Biochemist: The target is the sulfur carrier protein ThiS from Bacteroidota: MNITINSKFLELPSNATLSQAILLHIGESAKGLAVALNAEVIPKANWDTQILYPNDQILIIKATQGG

The starting nanobody, numbered sequentially along its chain, is: QVQLVESGGGLVQPGGSLRLSCAASGSFSKESVVGWYRQAPGKQRELVAHINSGGSTGYADSVKGRFTISRDNAKNTVYLQMNSLKPEDTAVYYCNEFAVDEDYDDEDHPKVYMSWGQGTQVTVSS

The predicted pose of the binder on its target:
């Protein structure tokens, strides 16, 4: 299935989770990330259980530590 | 959190142009993305364009090359320049700030917020 992260297309298997999509996008660390799915904030505790569907739109921002 | 007000919508013929404005009551967060979403009747709200605090932009494929998002930090305003408008661009356009609270202390549960404007109608019709 095809979804977007920050307006870039990403091809995922069926039933992929938000956690899997984030890992593919960033590669290493999920530290300090905020994520919205279809204009709704998804807390990190829910990333592993959030199932993605075709054409889902994800925005990811990184919070800066220590300013 | 800032309050957001959209303006600049209206009725325009195909091929025409409009410039939407999203005025904020204060400064946008340094840890944020400001986006334009749109919702046509009977459809889900979709992300059209976004710009981060550093000026990096992104666009939906359906608007690339026709729409340009920009920001003016002195005016606390984000713009969407819409050129070569098509009937399928007809929708209510919403401005959104997706932001992280700069003073949070929990990396696993950052304090985030979303602010939405009221929307402005864009109608592209002969």
């Amino acid at each position: 299935m095809n979804i977007t992260i920050n307006s870039k297309f990403l091809e995922l298997p069926s039933n992929a989770t938000l956690s899997q999509a984030i890992l593919l996008h960033i590669g290493e660390s999920a530290k300090g990330l905020a994520v919205a799915l279809n204009a709704e904030v998804i807390p990190k505790a829910n990333w592993d259980t959030q199932i993605l569907y075709p054409n889902d739109q994800i925005l990811i921002i990184k919070a800066t530590q220590g300013g | 959190q800032v309050q957001l007000v959209e303006s600049g919508g209206g009725l325009v013929q195909p091929g025409g142009s409009l410039r939407l404005s999203c005025a904020a009551s204060g400064s946008f967060s340094k840890e944020s993305v400001v986006g334009w979403y749109r919702q046509a009747p009977g459809k889900q709200r979709e992300l059209v364009a976004h710009i981060n605090s550093g000026g990096s932009t992104g666009y939906a494929d359906s608007v690339k090359g026709r729409f340009t998002i920009s920001r003016d930090n002195a005016k606390n305003t984000v713009y969407l320049q819409m050129n070569s408008l098509k009937p399928e661009d007809t929708a209510v356009y919403y401005c959104n700030e997706f932001a992280v609270d700069e003073d949070y202390d929990d990396e696993d549960h950052p304090k985030v917020y979303m602010s939405w404007g009221q929307g402005t109608q864009v109608t592209v019709s002969s």

Structural biologist: Every structure and binding outcome here is computed, and nothing is measured.

Biochemist: The first round is Glu102Tyr, in CDR3. Suppose I claim that this variant and the starting design are predicted to bind about equally. True or false?

Structural biologist: False; the variant is predicted to bind better and becomes the current lead. The glutamate has no steady partner, whereas tyrosine lies against Thr64 and Gln65 in the target's tail, probably because its ring offers a broad packing surface. Nearby, binder Val100, Tyr104 and Pro110 gain contacts with target Ala34, Gln65 and Gly32, respectively.

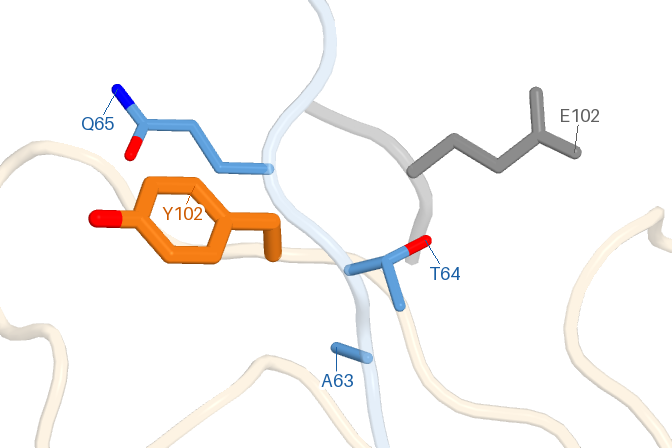
Glu102Tyr, with the old binder laid onto the new pose, the old side chain gray, the new one orange and target Ala63, Thr64 and Gln65 blue. These views use one predicted model apiece and draw its polar contacts as dashes; the discussion ignores those that don't recur across predictions.

Biochemist: Does Glu107Asp, also in CDR3, leave predicted affinity intact?

Structural biologist: No, it drops. Glu107 forms a salt bridge with target Lys31 and a backbone hydrogen bond with target Gly32. Aspartate, one carbon shorter, loses both in this setting and only grazes the target's Gln65. The contacts just gained by binder Val100, Tyr104 and Pro110 also go.

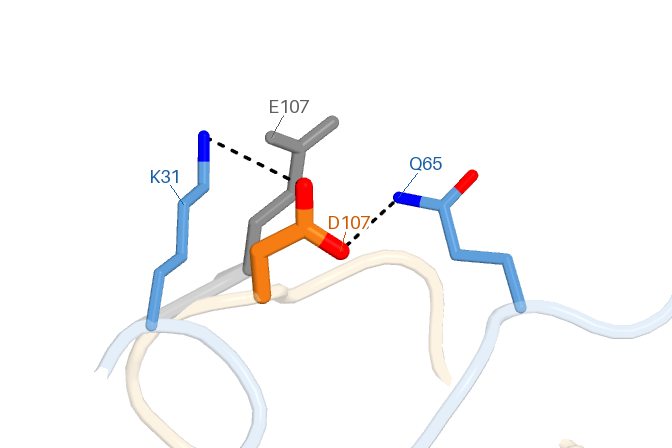
Glu107Asp beside target Lys31 and Gln65.

Biochemist: True or false: Val100Arg, in the same loop, weakens predicted binding.

Structural biologist: True, it becomes weaker. Valine nestles against target Ala34, Ile61, Lys62 and Ala63, while arginine keeps only Ala63. A long, charged side chain seems ill suited to this largely nonpolar patch. Binder Glu31 gains a hydrogen bond to the backbone of target Thr64, but Tyr102 stops packing against that threonine.

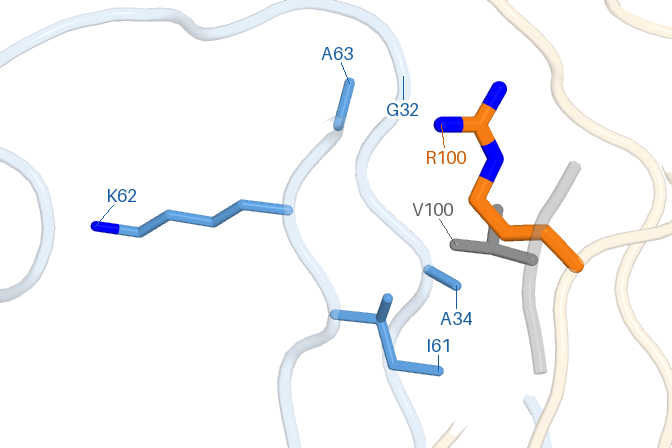
Val100Arg with target Gly32, Ala34, Ile61, Lys62 and Ala63.

Biochemist: Should I expect Val100Ala/Glu107Asp to leave binding intact, or change it?

Structural biologist: Change it, for the better in the prediction, so the pair enters the current lead. Alanine retains only target Ile61 among valine's partners, yet Asp107 now keeps both the Lys31 salt bridge and the Gly32 backbone bond. Binder Asp108 gains a salt bridge to target Lys44, and Tyr102 and Pro110 reach target Ala63 and Leu33, though binder His50 loses a hydrogen bond to Asn6. Since Asp107 alone fares worse, the smaller residue at 100 may let the loop settle differently, but alanine is never tried by itself.

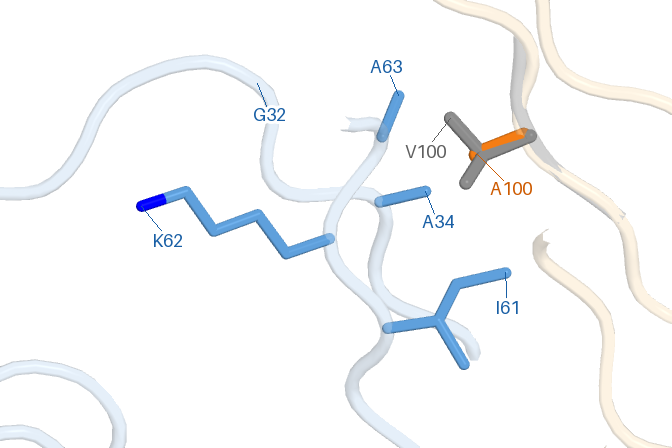
Val100Ala with target Gly32, Ala34, Ile61, Lys62 and Ala63.

Biochemist: Is predicted binding gained or reduced with Glu31Tyr/Asp101Gly, in CDR1 and CDR3?

Structural biologist: Reduced, and by a lot. Tyrosine preserves the glutamate's contact with target Ala63 and hydrogen bond to Thr64, and adds Gly67. Asp101 only brushes Ala63, and glycine has no steady contact. His50 regains its bond, but binder Ala100 loses target Ile61, and Tyr102 loses Ala63 and Thr64. Removing a negative charge at 31 or loosening CDR3 with glycine could each contribute.

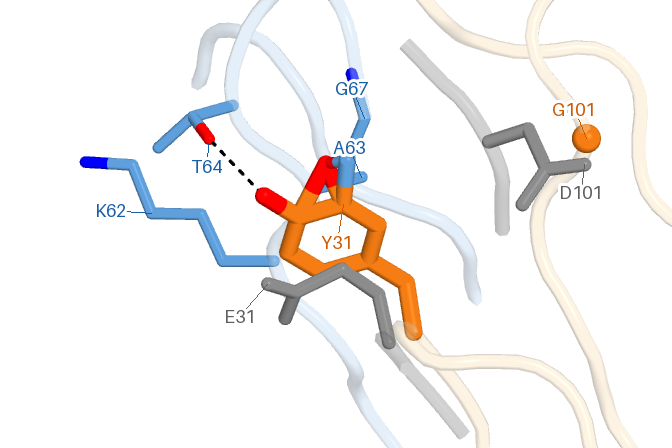
Glu31Tyr/Asp101Gly with target Lys62, Ala63, Thr64 and Gly67.

Biochemist: My next claim is that Glu31Lys and the current lead bind about equally in the model. True or false?

Structural biologist: False; the variant is predicted to bind far worse. Lysine gives up the hydrogen bond to target Thr64 and merely skims Ile61, Lys62, Thr64 and Gly67. It cannot accept hydrogen bonds as a carboxylate does, and Lys62 may repel it. Farther off, binder Asp107 loses its salt bridge to the target's Lys31.

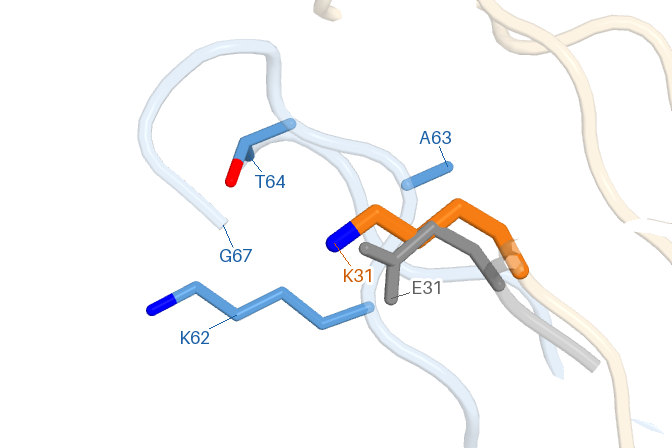
Glu31Lys with target Lys62, Ala63, Thr64 and Gly67.

Biochemist: Does Glu31Asp leave the computed affinity intact?

Structural biologist: No, it actually increases, and this becomes the current lead. Aspartate packs against target Lys62, Ala63 and Thr64, and hydrogen bonds to the threonine's backbone as well as its side chain. Neighboring binder Lys30 also gains two hydrogen bonds to Thr64. The shorter acid apparently brings CDR1 snugly against the tail while keeping the charge.

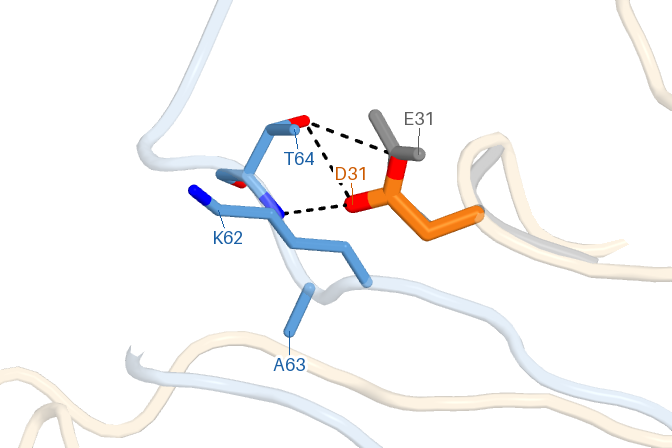
Glu31Asp with target Lys62, Ala63 and Thr64.

Biochemist: True or false: Tyr102Arg makes the nanobody a weaker predicted binder.

Structural biologist: True, much weaker. Tyrosine covers target Ala63, Thr64 and Gln65, but arginine holds only Gln65. Binder Lys30 loses its bond to the Thr64 backbone, Asp31 leaves Lys62, and Tyr104 leaves Gln65. The ring seems to steady the tail for its neighbors in a way a flexible cation cannot.

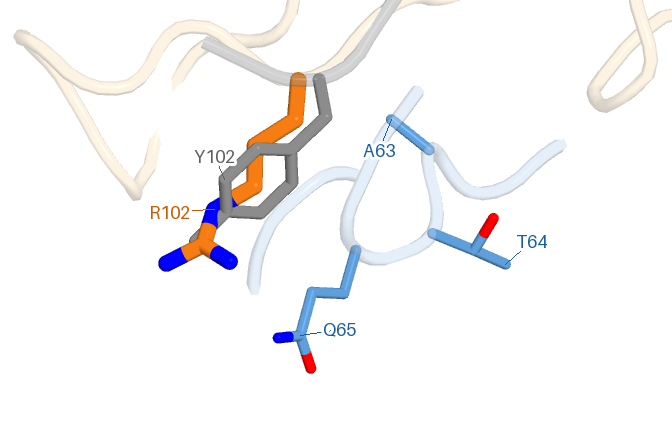
Tyr102Arg with target Ala63, Thr64 and Gln65.

Biochemist: Should I expect Phe98Trp, in CDR3, to preserve binding or change it?

Structural biologist: Change it, very much for the worse, with no reliable complex predicted. Phe98 sits on a hydrophobic patch of the target made of Ala34, Val35, Ala36, Val41, Leu59 and Ile61. Tryptophan may be too large for it, though without a trustworthy pose that is only an inference.

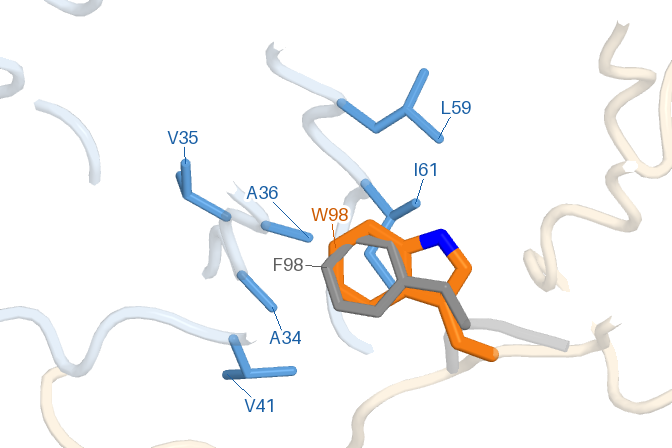
Phe98Trp with target Ala34, Val35, Ala36, Val41, Leu59 and Ile61.

Biochemist: With Tyr104His, farther along CDR3, is predicted binding gained or reduced?

Structural biologist: Neither; it is about the same, and the current lead keeps tyrosine. Both rings rest on target Gln65, which suggests that either is enough here. Binder Tyr102 adds a hydrogen bond to Gln65 without evident benefit.

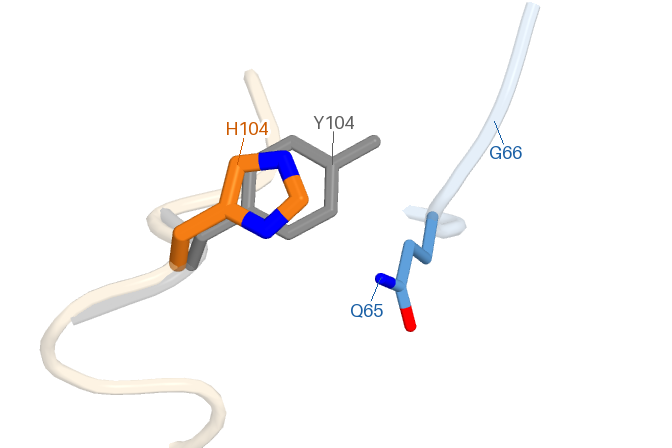
Tyr104His with target Gln65 and Gly66.

Biochemist: Say I claim that Tyr102Leu is predicted to bind about as well as the current lead. True or false?

Structural biologist: False; it is predicted to bind worse. Leucine touches the same target residues, Ala63, Thr64 and Gln65, so its own contacts don't explain the drop. Binder Tyr104 does lose Gln65, and Asp108 no longer packs on target Lys44, so a flat ring may support the surrounding loop better.

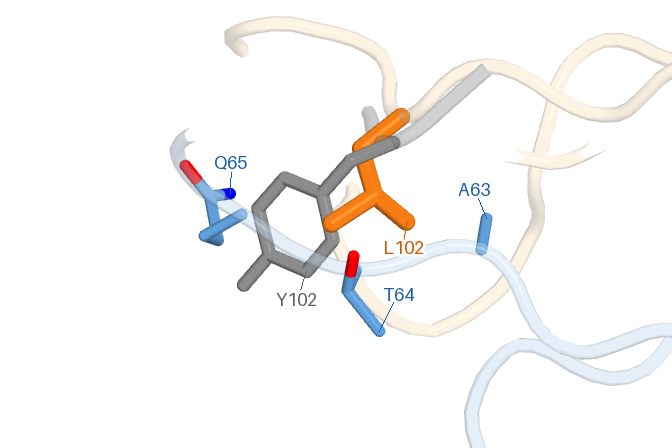
Tyr102Leu with target Ala63, Thr64 and Gln65.

Biochemist: Does predicted affinity stay intact with Pro110Tyr/Val112Leu, both in CDR3?

Structural biologist: No, it falls steeply. Proline contacts target Gly32 and Ala63, while tyrosine shifts to Ala63 and Thr64. Leucine keeps valine's partners, target Ala34 and Val41. Binder Met114 gains Glu40, but Asp31, Ala100 and Tyr104 lose target Lys62, Ile61 and Gln65. Added bulk or the loss of proline's rigidity could be responsible; the two substitutions cannot be separated.

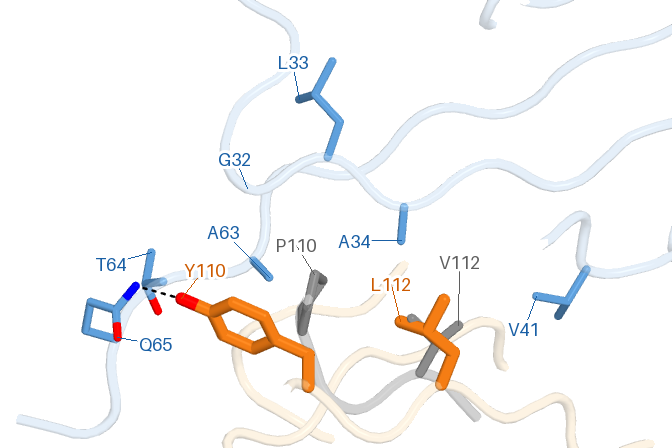
Pro110Tyr/Val112Leu with target Gly32, Leu33, Ala34, Val41, Ala63, Thr64 and Gln65.

Biochemist: True or false: Gly58Val, in CDR2, weakens binding in the model.

Structural biologist: True, and greatly. Glycine hardly reaches target Ser7, and valine packs against it. However, the binder's framework Leu47 loses its backbone hydrogen bond to target Gln57 and its contact with Leu59, and binder Val33 leaves Ile61. Even with a new backbone bond from Asp108 to target Gly32, the result suggests that valine wedges this side of the interface apart.

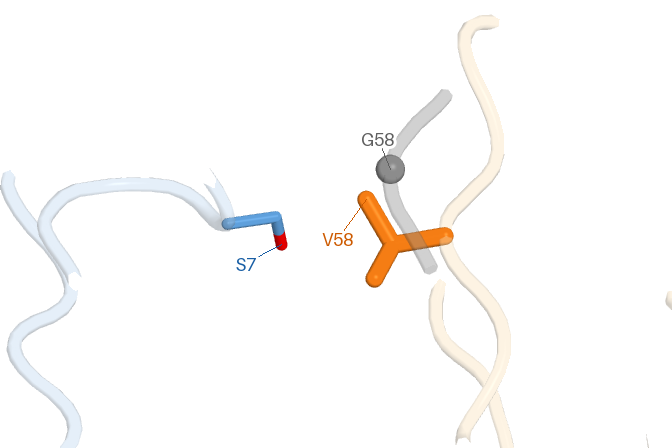
Gly58Val beside target Ser7.

Biochemist: Should I expect binding to hold or change with Phe98Ser/Ala100Phe?

Structural biologist: Expect a large change for the worse, with no dependable pose. Serine removes the ring from the target's hydrophobic patch, while phenylalanine adds bulk where Ala100 meets target Ile61 and Ala63. Either might be enough, and a ring at 100 evidently does not stand in for the one at 98.

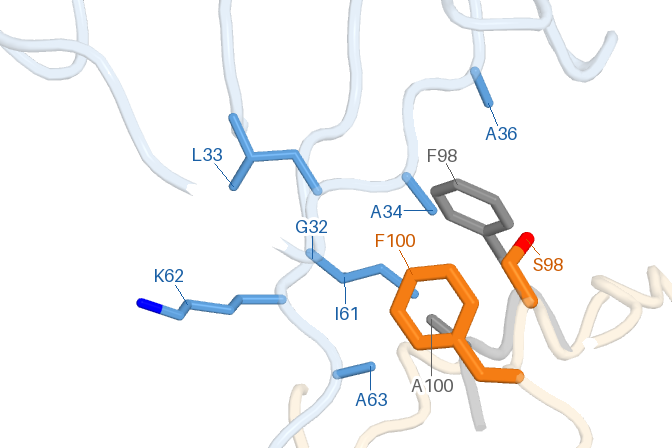
Phe98Ser/Ala100Phe laid onto the earlier design's pose, with target Gly32, Leu33, Ala34, Ala36, Ile61, Lys62 and Ala63.

Biochemist: Is computed binding gained or reduced with Ala100Trp alone?

Structural biologist: Sharply reduced, again with no credible complex. Even with Phe98 in place, the space beside target Ile61 and Ala63 seems unable to take a large ring. That agrees with arginine faring worse than valine here.

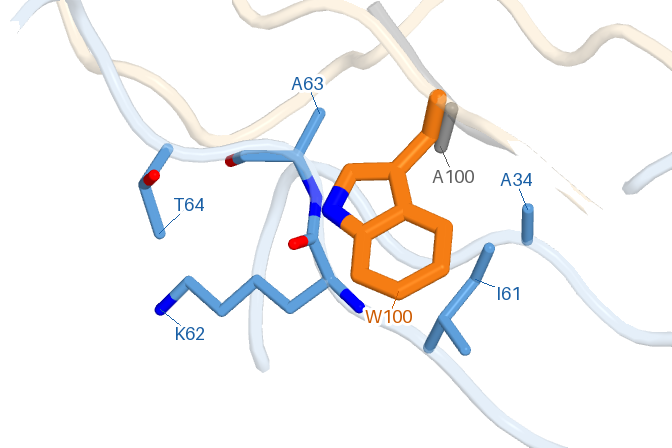
Ala100Trp laid onto the earlier design's pose, with target Ala34, Ile61, Lys62, Ala63 and Thr64.

Biochemist: I claim that Asp31Ser/Phe98Gly and the current lead have about equal predicted binding. True or false?

Structural biologist: False; the variant is predicted to bind far worse and has no convincing pose. It removes both the carboxylate that bonds to target Thr64 and the ring on the hydrophobic patch. Both losses are plausibly costly, but their shares are unknown.

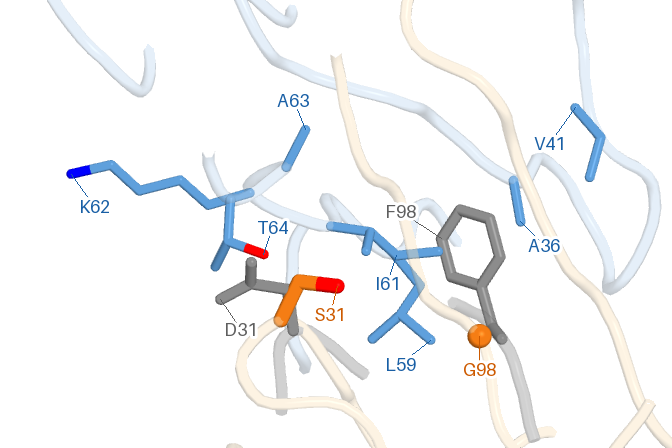
Asp31Ser/Phe98Gly with target Ala36, Val41, Leu59, Ile61, Lys62, Ala63 and Thr64.

Biochemist: Does Asp107Trp leave predicted affinity intact?

Structural biologist: No, it drops a long way. Tryptophan still lies against target Lys31, but the salt bridge and the backbone bond to Gly32 are gone. Binder Lys30 also loses its bonds to Thr64, and Asp31 leaves Lys62. Packing alone seems a poor replacement for the charge pair.

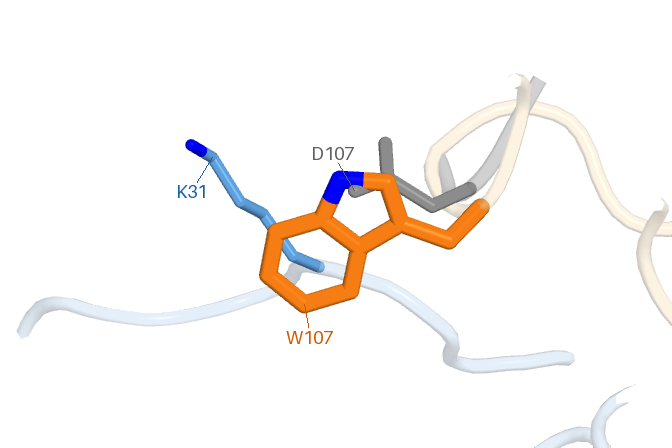
Asp107Trp beside target Lys31.

Biochemist: Which design comes out best overall?

Structural biologist: The one carrying Glu31Asp/Val100Ala/Glu102Tyr/Glu107Asp, which has a confidently modelled interface and is predicted to bind far better than the start: QVQLVESGGGLVQPGGSLRLSCAASGSFSKDSVVGWYRQAPGKQRELVAHINSGGSTGYADSVKGRFTISRDNAKNTVYLQMNSLKPEDTAVYYCNEFAADYDYDDDDHPKVYMSWGQGTQVTVSS

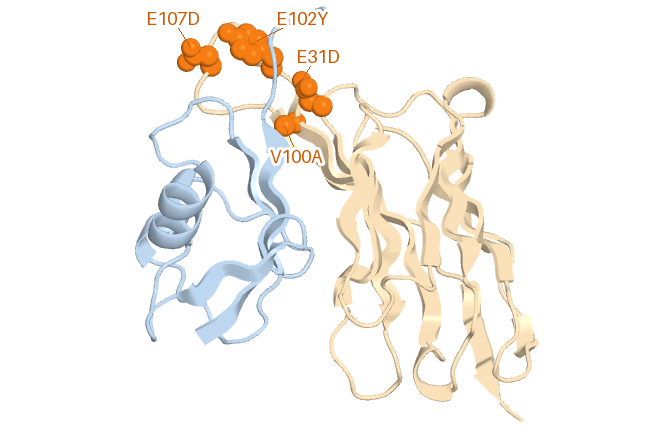
The final complex, with the target pale blue, the binder pale orange and the side chains that differ from the start as orange spheres.

Biochemist: So what does this target want from a binder?

Structural biologist: The predictions favor phenylalanine at binder position 98, on the hydrophobic patch that includes target Ala34, Val41, Leu59 and Ile61, with a small residue at 100 beside it. For the target's tail, they favor aspartate at 31, bonding to Thr64 together with Lys30, and tyrosine at 102, while 104 accepts tyrosine or histidine. Acids at 107 and 108 pair with target Lys31 and Lys44, although aspartate at 107 is favored only in combination with Ala100.

They disfavor replacing Phe98, bulky residues at 100, a positive charge at 31 or 102, and trading the acid at 107 for a ring. They also favor keeping Pro110 with Val112, and leaving glycine at 58, where a new contact comes at the expense of the framework's hold on the target.